The target is the bacterial iron donor protein CyaY.

Target sequence: MSSEGISERDFERAADDTLRLLERALDGVDGLEVDLQMGVLTVEFGDGTKYVINSHRAARQIWMAAERTAWHFDPREGGARWQASKDGAELWTTVEGVLSRKLGSPVELPR

Starting nanobody, numbered sequentially along the chain: QVQLQESGGGLVQPGGSLRLSCAASGTISDLYELGWYRQAPGKERELVASIFIDDSTYYAESVEGRFTISRDNVKNTLYLQMNSLKPEDTAMYYCRDMVRDSWGQGTQVTVSS

Predicted complex (target, then binder):
């Protein structure tokens, strides 16, 4: 579903909050390094591979790139939840999935 | 360390077309997001279009339907095809590796009769 109706300001606040929460959660995961600068959350692995999660203000979406593919998440409930426009996948579950595959063991992020 | 160099700008009449190119010094197929920005005199730099690693594209509302972003992973080049140009499209256009925050030096586009 489109993110129409959320203001740019409300989107920026919700996306920033979400990226900061993700950074904190990811900081506790062994086998990766996380960094958040200027709205771009980067996850780097020991082999030099990077995944990225960032916000796109004009699109009012959070975008994620991993596994040579991408997800585009729309805000739901004013940004309390984020769901991929393509298939409805939830942001945190998607992150857990890509990390579990990359690291070779289950990853559950504290919410 | 990808270095970016734009080309293809110029003077064009309203309704005309230009194709901007951004040559990269390294492999772009591994770059997660590349974009074109523009800055008109006295205005803030704005995102015009971006392309993600899966070839998903984003366009600013002001250029939707007129501009097309694309890339050639063999030539390591990002493109912006600009059709139906308007005087308000006049700006310095920049390409950017949006993950590493690397910018080209810009190419000028001027749309006037």
């Amino acid at each position: 579903m489109s993110s129409e109706g959320i203001s740019e300001r409300d989107f920026e606040r919700a996306a920033d909050d979400t990226l900061r929460l993700l950074e904190r959660a990811l900081d506790g995961v062994d086998g990766l390094e996380v960094d958040l600068q200027m709205g771009v959350l980067t996850v780097e692995f020991g082999d030099g591979t990077k995944y990225v999660i960032n916000s796109h203000r004009a699109a009012r979406q959070i975008w994620m790139a991993a596994e040579r593919t991408a997800w585009h998440f729309d805000p739901r409930e004013g940004g309390a939840r984020w769901q991929a426009s393509k298939d409805g996948a939830e942001l945190w579950t998607t992150v857990e999935g890509v990390l579990s595959r990359k690291l070779g063991s289950p990853v559950e992020l504290p919410r | 360390q990808v270095q970016l160099q734009e080309s293809g700008g110029g003077l064009v009449q309203p309704g005309g077309s230009l194709r901007l190119s951004c040559a990269a010094s390294g492999t772009i197929s591994d770059l997660y997001e590349l974009g074109w920005y523009r800055q008109a005199p006295g205005k803030e730099r704005e995102l015009v279009a971006s392309i993600f690693i899966d070839d998903s594209t984003y366009y600013a509302e002001s250029v939707e339907g007129r501009f097309t972003i694309s890339r050639d992973n063999v030539k390591n080049t990002l493109y912006l095809q600009m059709n139906s140009l308007k005087p308000e499209d006049t700006a310095m256009y920049y390409c950017r590796d949006m993950v590493r925050d690397s910018w080209g030096q810009g190419t000028q586009v001027t749309v006037s009769s």

Every structure and binding outcome here comes from computation, and none has been measured.

## Design 1: Tyr59Asp

For Tyr59Asp, in the binder's CDR2, predicted binding holds steady. The starting design has no reliably placed pose, so the tyrosine's contacts are unknown, and the aspartate finds no lasting partner on the target. The starting sequence remains the best design so far.

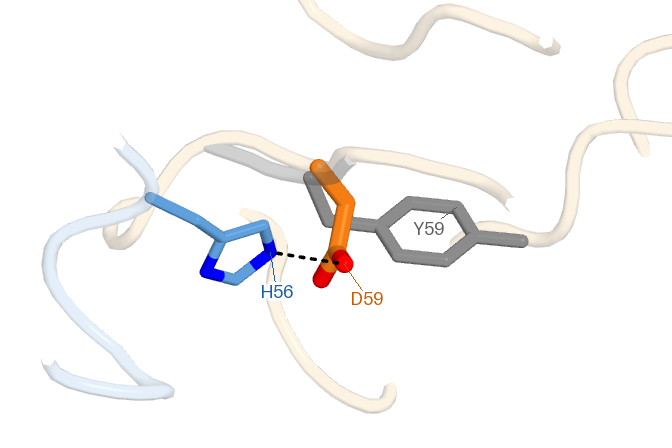
Tyr59Asp and target His56, with the old binder laid onto the new pose; close-ups show the old side chain in gray, the new in orange and target residues in blue. Throughout, dashed lines are the polar contacts of just the one model drawn; the text goes by what most predictions agree on, which may be fewer bonds.

## Design 2: Met98His

With Met98His in place in CDR3, the target is predicted to be engaged less well. A flexible, nonpolar side chain gives way to a polar ring, but neither version settles into a dependable pose, so contacts cannot explain the decline. Met98 stays.

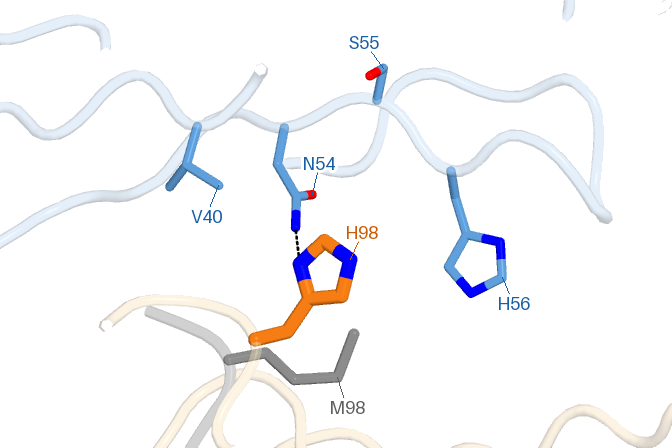
Met98His with target Val40, Asn54, Ser55 and His56.

## Design 3: Ser50Trp and Val99Leu

Carrying Ser50Trp in CDR2 and Val99Leu in CDR3, the binder is predicted to be looser than the best design so far. Both substitutions add bulk, but the pose remains uncertain and their effects cannot be separated. Neither is kept.

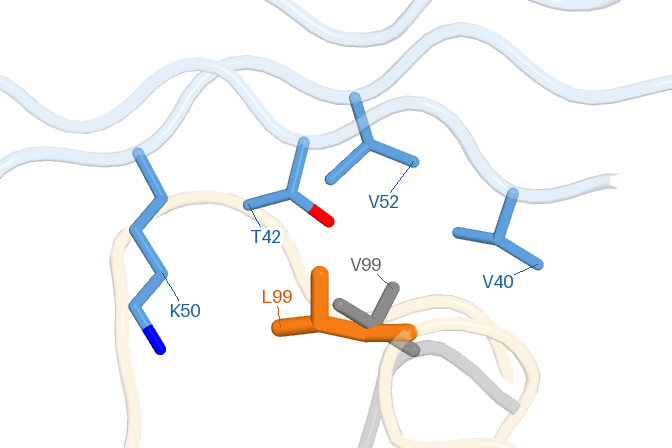
Val99Leu with target Val40, Thr42, Lys50 and Val52.

## Design 4: Ser50Asn

Ser50Asn leaves the computed affinity about level. This CDR2 position stays small and polar, and the binder still lacks a well-defined place on the target. The starting sequence stands.

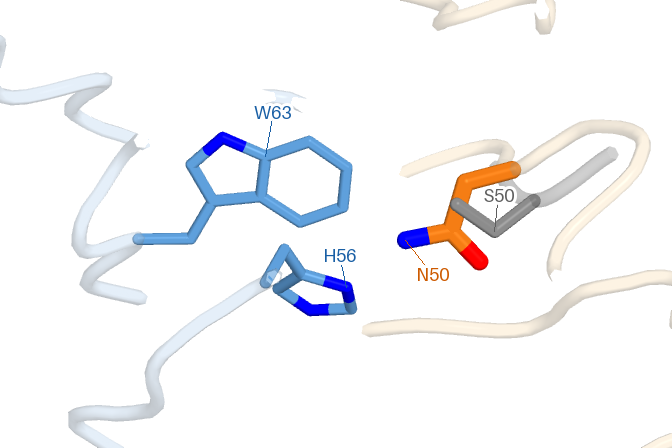
Ser50Asn with target His56 and Trp63.

## Design 5: Thr57Met and Met98Ile

Thr57Met in CDR2 and Met98Ile in CDR3 together seem favorable to predicted binding. A defined pose emerges, in which the binder's Ile98 rests against target Val40 and its Met57 grazes target Trp63. Isoleucine against valine is a natural hydrophobic pairing, though this design alone cannot assign the gain to either substitution. Both are carried forward in the new best design so far.

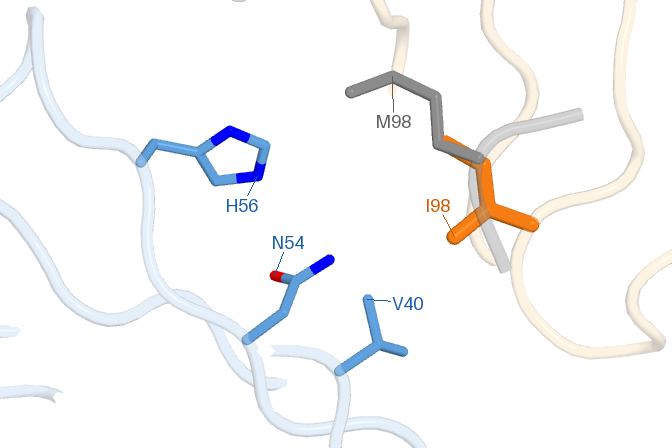
Met98Ile with target Val40, Asn54 and His56.

## Design 6: Asp54Lys and Ser56Arg

In the variant with Asp54Lys and Ser56Arg, both in CDR2, the modelled interaction is greatly weakened. The binder's Asp54 and Ser56 each hydrogen-bond to target His72 while lying against target Ala70 and Trp63, respectively. With lysine and arginine, the pose becomes unreliable. Long, positive side chains probably suit this histidine poorly, although either substitution could be responsible. Both are discarded.

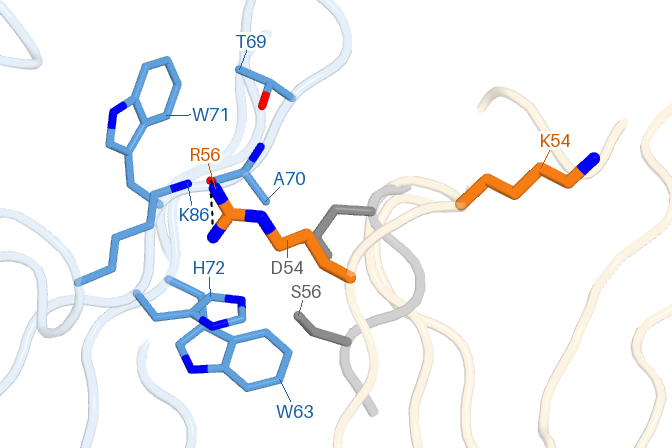
Ser56Arg and Asp54Lys with target Trp63, Thr69, Ala70, Trp71, His72 and Lys86.

## Design 7: Glu33Leu

For Glu33Leu, in CDR1, predicted binding is much lower. The binder's glutamate hydrogen-bonds to target Asn54 and His56. Leucine has no polar side-chain atoms to offer them, which plausibly explains why the defined pose disappears. Glu33 is retained.

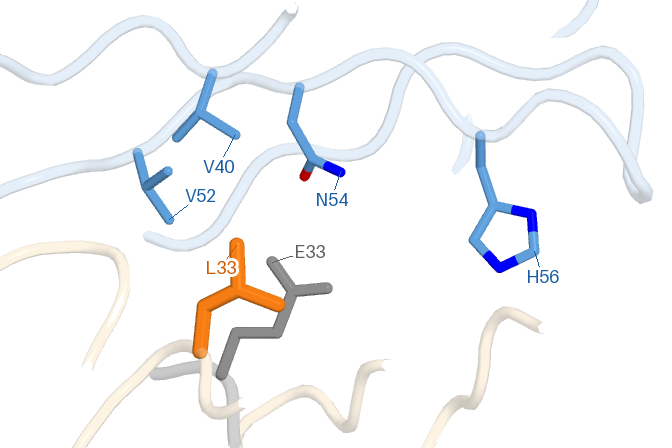
Glu33Leu with target Val40, Val52, Asn54 and His56.

## Design 8: Glu33Leu and Met57Thr

With Glu33Leu in CDR1 and Met57Thr in CDR2, the target is predicted to be engaged far less well than by the best design so far. The binder gives up the groups that bond to target Asn54 and His56 and brush target Trp63, and its pose is again uncertain. Glu33Leu alone causes a large decline, so little can be learned here about position 57. Neither substitution is adopted.

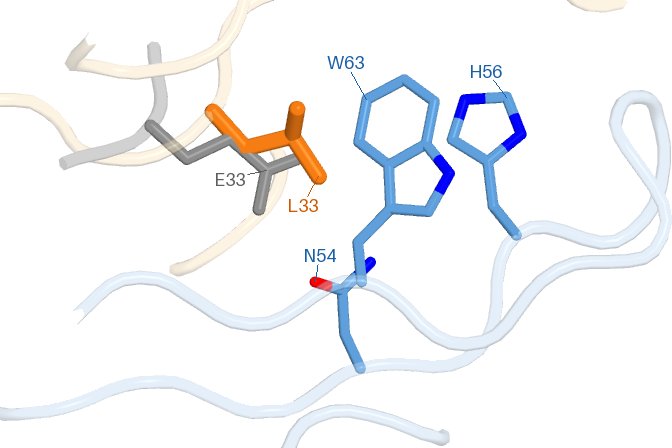
Glu33Leu with target Asn54, His56 and Trp63.

## Design 9: Tyr32Phe

With Tyr32Phe in CDR1, the binder is expected to be much looser. Its tyrosine nestles among target Lys50, Tyr51, Ala65, Ala66 and Arg68, and hydrogen-bonds to the backbone of target Glu67 and Arg68. Phenylalanine lacks only the hydroxyl, yet no dependable pose survives. The hydroxyl therefore appears to fasten the ring to this target loop, and Tyr32 stays.

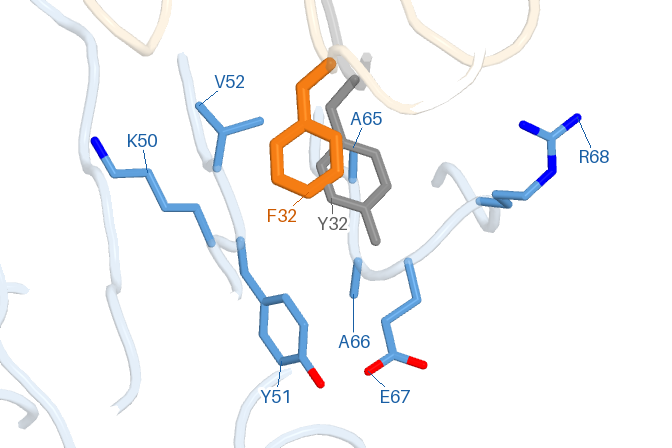
Tyr32Phe with target Lys50, Tyr51, Val52, Ala65, Ala66, Glu67 and Arg68.

## Design 10: Glu33Ser

Glu33Ser, in CDR1, sends the computed affinity sharply down, and the binder can no longer be placed reliably. Serine can form hydrogen bonds, but it is uncharged and probably too short to bridge target Asn54 and His56 as glutamate does. Polarity alone seems insufficient, and the substitution is dropped.

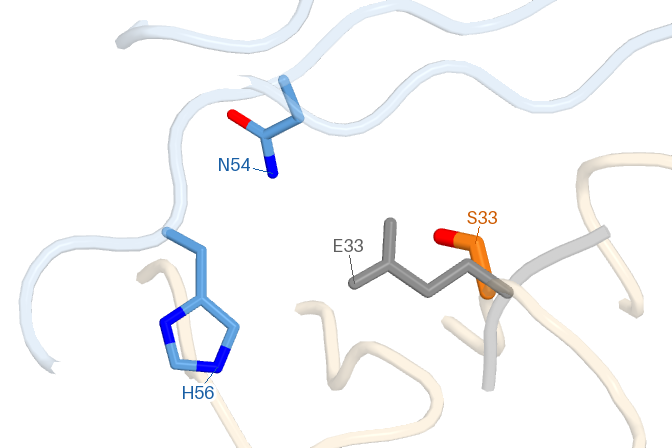
Glu33Ser with target Asn54 and His56.

## Design 11: Arg100Tyr

Arg100Tyr, in CDR3, appears favorable to predicted binding. The binder's arginine hydrogen-bonds to the backbone of target Gly48, but brings a positive charge close to target Lys50. Tyrosine keeps the Gly48 bond, adds a bond to the Lys50 backbone and lies against that lysine. The binder's Phe52 also gains contact with target Val52.

The improvement likely comes from exchanging repulsion for packing, since a lysine's hydrocarbon stem makes a good surface for an aromatic ring. This becomes the best design so far.

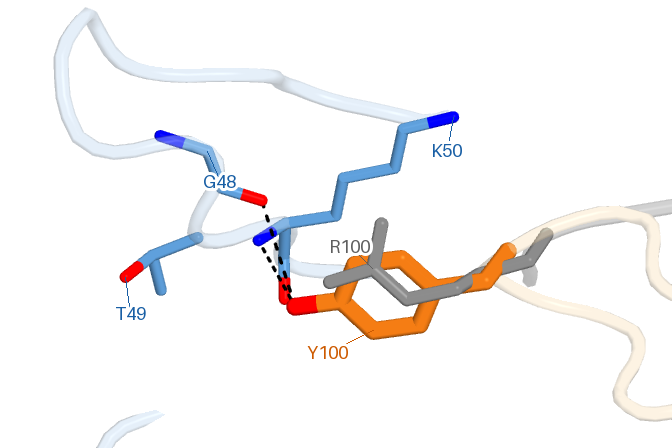
Arg100Tyr with target Gly48, Thr49 and Lys50.

## Design 12: Tyr58Asp

In the Tyr58Asp variant, altered in CDR2, the modelled interaction is greatly strengthened. The binder's tyrosine simply leans on target His56, whereas aspartate maintains contact and adds a hydrogen bond. A carboxylate is a good acceptor for a histidine NH, and this target residue, already bonded to the binder's Glu33, seems to favor acidic partners. Asp58 joins the best design so far.

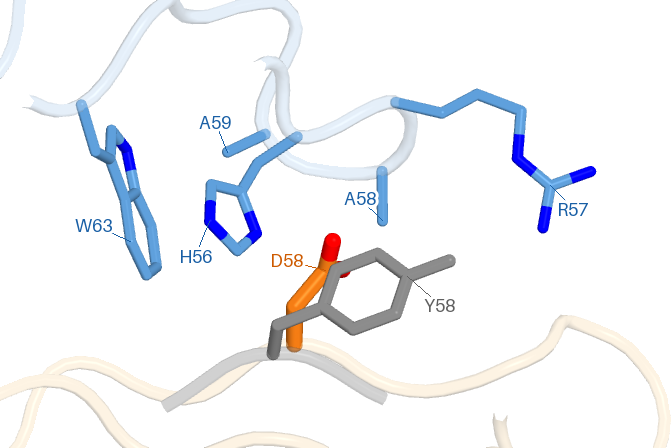
Tyr58Asp with target His56, Arg57, Ala58, Ala59 and Trp63.

## Design 13: Met57Thr

For Met57Thr, which restores the original CDR2 residue, predicted binding is about the same. Methionine and threonine each make only glancing contact with target Trp63. This suggests that Met98Ile supplied the gain in design 5, although the binder has since changed elsewhere. The best design so far keeps Met57.

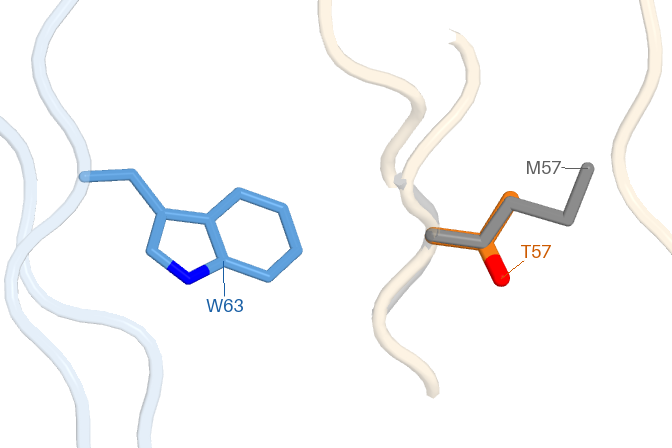
Met57Thr with target Trp63.

## Design 14: Ile53Thr

With Ile53Thr in place in CDR2, the target is predicted to be engaged much less well. The binder's isoleucine sits against target Arg68, while the smaller, more polar threonine holds no steady contact. The binder's Asp30 also loses its salt bridge to Arg68, and its Tyr32 parts from target Tyr51 and Ala66. Ile53 may brace the arginine and so support the neighboring CDR1 contacts. It is retained.

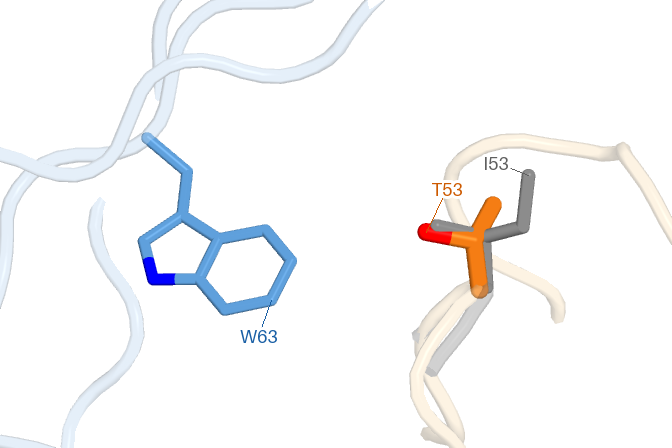
Ile53Thr and target Trp63, with the old binder laid onto the new pose.

## Design 15: Glu33Asp

With Glu33Asp in CDR1, the binder is expected to be far looser than the best design so far. Aspartate preserves the charge and the hydrogen bond to target Asn54, but loses the bond to target His56. Next door, the binder's Tyr32 loses its packing against target Arg68 and its bonds to the backbone of Glu67 and Arg68. A side chain shorter by one methylene apparently cannot span the site while leaving CDR1 well seated. Glu33 stays.

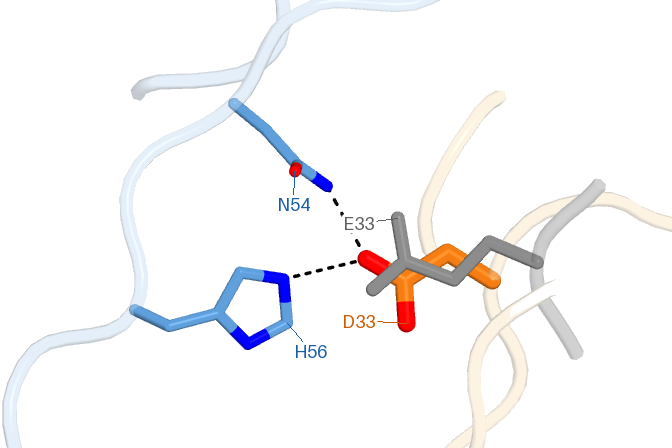
Glu33Asp with target Asn54 and His56.

## Design 16: Glu33Lys

Glu33Lys, in CDR1, lowers the computed affinity. The glutamate's hydrogen bonds to target Asn54 and His56 give way to a faint contact with Asn54. The binder's framework residue Glu61 also no longer lies near the like-charged target Glu8, though the contacts do not establish why lysine costs less than aspartate. Taken together, the variants suggest that position 33 needs both length and a carboxylate. Lysine is not adopted.

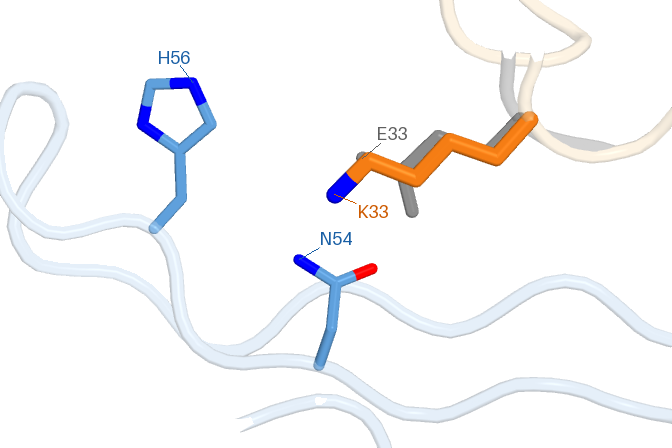
Glu33Lys with target Asn54 and His56.

## Design 17: Tyr32Arg and Phe52Asp

Tyr32Arg in CDR1 and Phe52Asp in CDR2 together seem highly unfavorable to predicted binding. The binder's Arg32 only skims target Lys50, Ala65, Ala66 and Arg68, without the tyrosine's close packing or backbone bonds. Its Phe52 covers target Val52, Trp63, Met64, Ala65 and Ala70, whereas Asp52 retains only Trp63 and forms a hydrogen bond to target His72.

Elsewhere, the binder's Glu33 gains contact with target Trp63 and its Ser50 bonds to target His56, but its Asp54 leaves target Ala70 and His72, and its Tyr100 loses the bond to target Gly48. Charged side chains appear to be poor replacements for rings on this largely nonpolar surface, though the cost of each cannot be separated. Neither is kept.

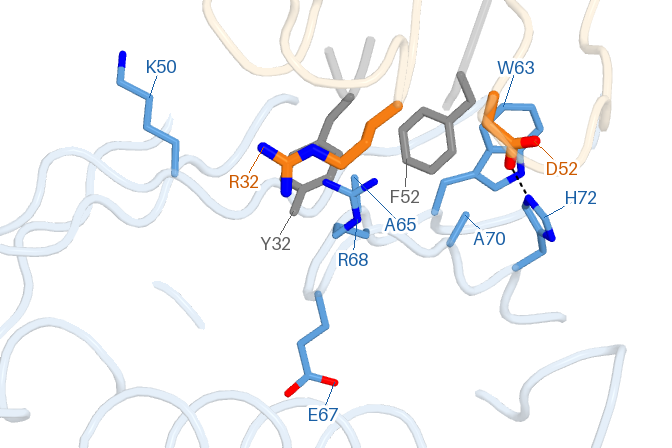
Tyr32Arg and Phe52Asp with target Lys50, Trp63, Ala65, Glu67, Arg68, Ala70 and His72.

## What the target wants from a binder

The best design overall is design 12, which carries Thr57Met, Tyr58Asp, Met98Ile and Arg100Tyr. It has a confidently modelled interface and is predicted to bind far better than the starting nanobody.

Final sequence: QVQLQESGGGLVQPGGSLRLSCAASGTISDLYELGWYRQAPGKERELVASIFIDDSMDYAESVEGRFTISRDNVKNTLYLQMNSLKPEDTAMYYCRDIVYDSWGQGTQVTVSS

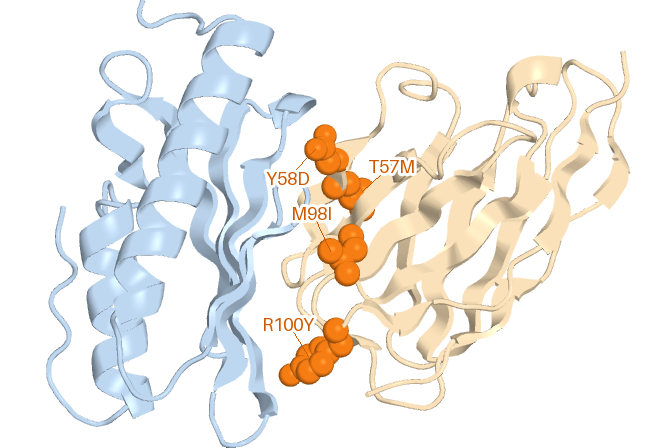
The final complex, with the target in pale blue, the binder in pale orange and the side chains that differ from the start as orange spheres.

The predictions favor a binder that covers the target's strands with aromatic and aliphatic side chains and adds precisely placed hydrogen bonds. At the target's Glu67–Arg68 loop, they favor tyrosine at binder position 32, hydroxyl included, and a hydrophobic Ile53 against Arg68, which also pairs with the binder's Asp30. At target His56 they favor carboxylates: the binder's Asp58, and a full-length Glu33 that also reaches target Asn54.

The binder's Phe52 covers the patch around target Trp63, and its short, polar Asp54 and Ser56 bond to target His72, although none of these was changed alone. In CDR3, the favored arrangement places Ile98 against target Val40, Val99 against target Lys50 and Val52, and a neutral Tyr100 beside Lys50. Binder position 57 accepts methionine or threonine about equally.

The predictions argue against shortening Glu33 or removing its negative charge, losing the Tyr32 hydroxyl, and making position 53 smaller and more polar. They also disfavor arginine beside target Lys50, a pair of long basic side chains facing target His72, and replacing the rings at binder positions 32 and 52 together with charged residues.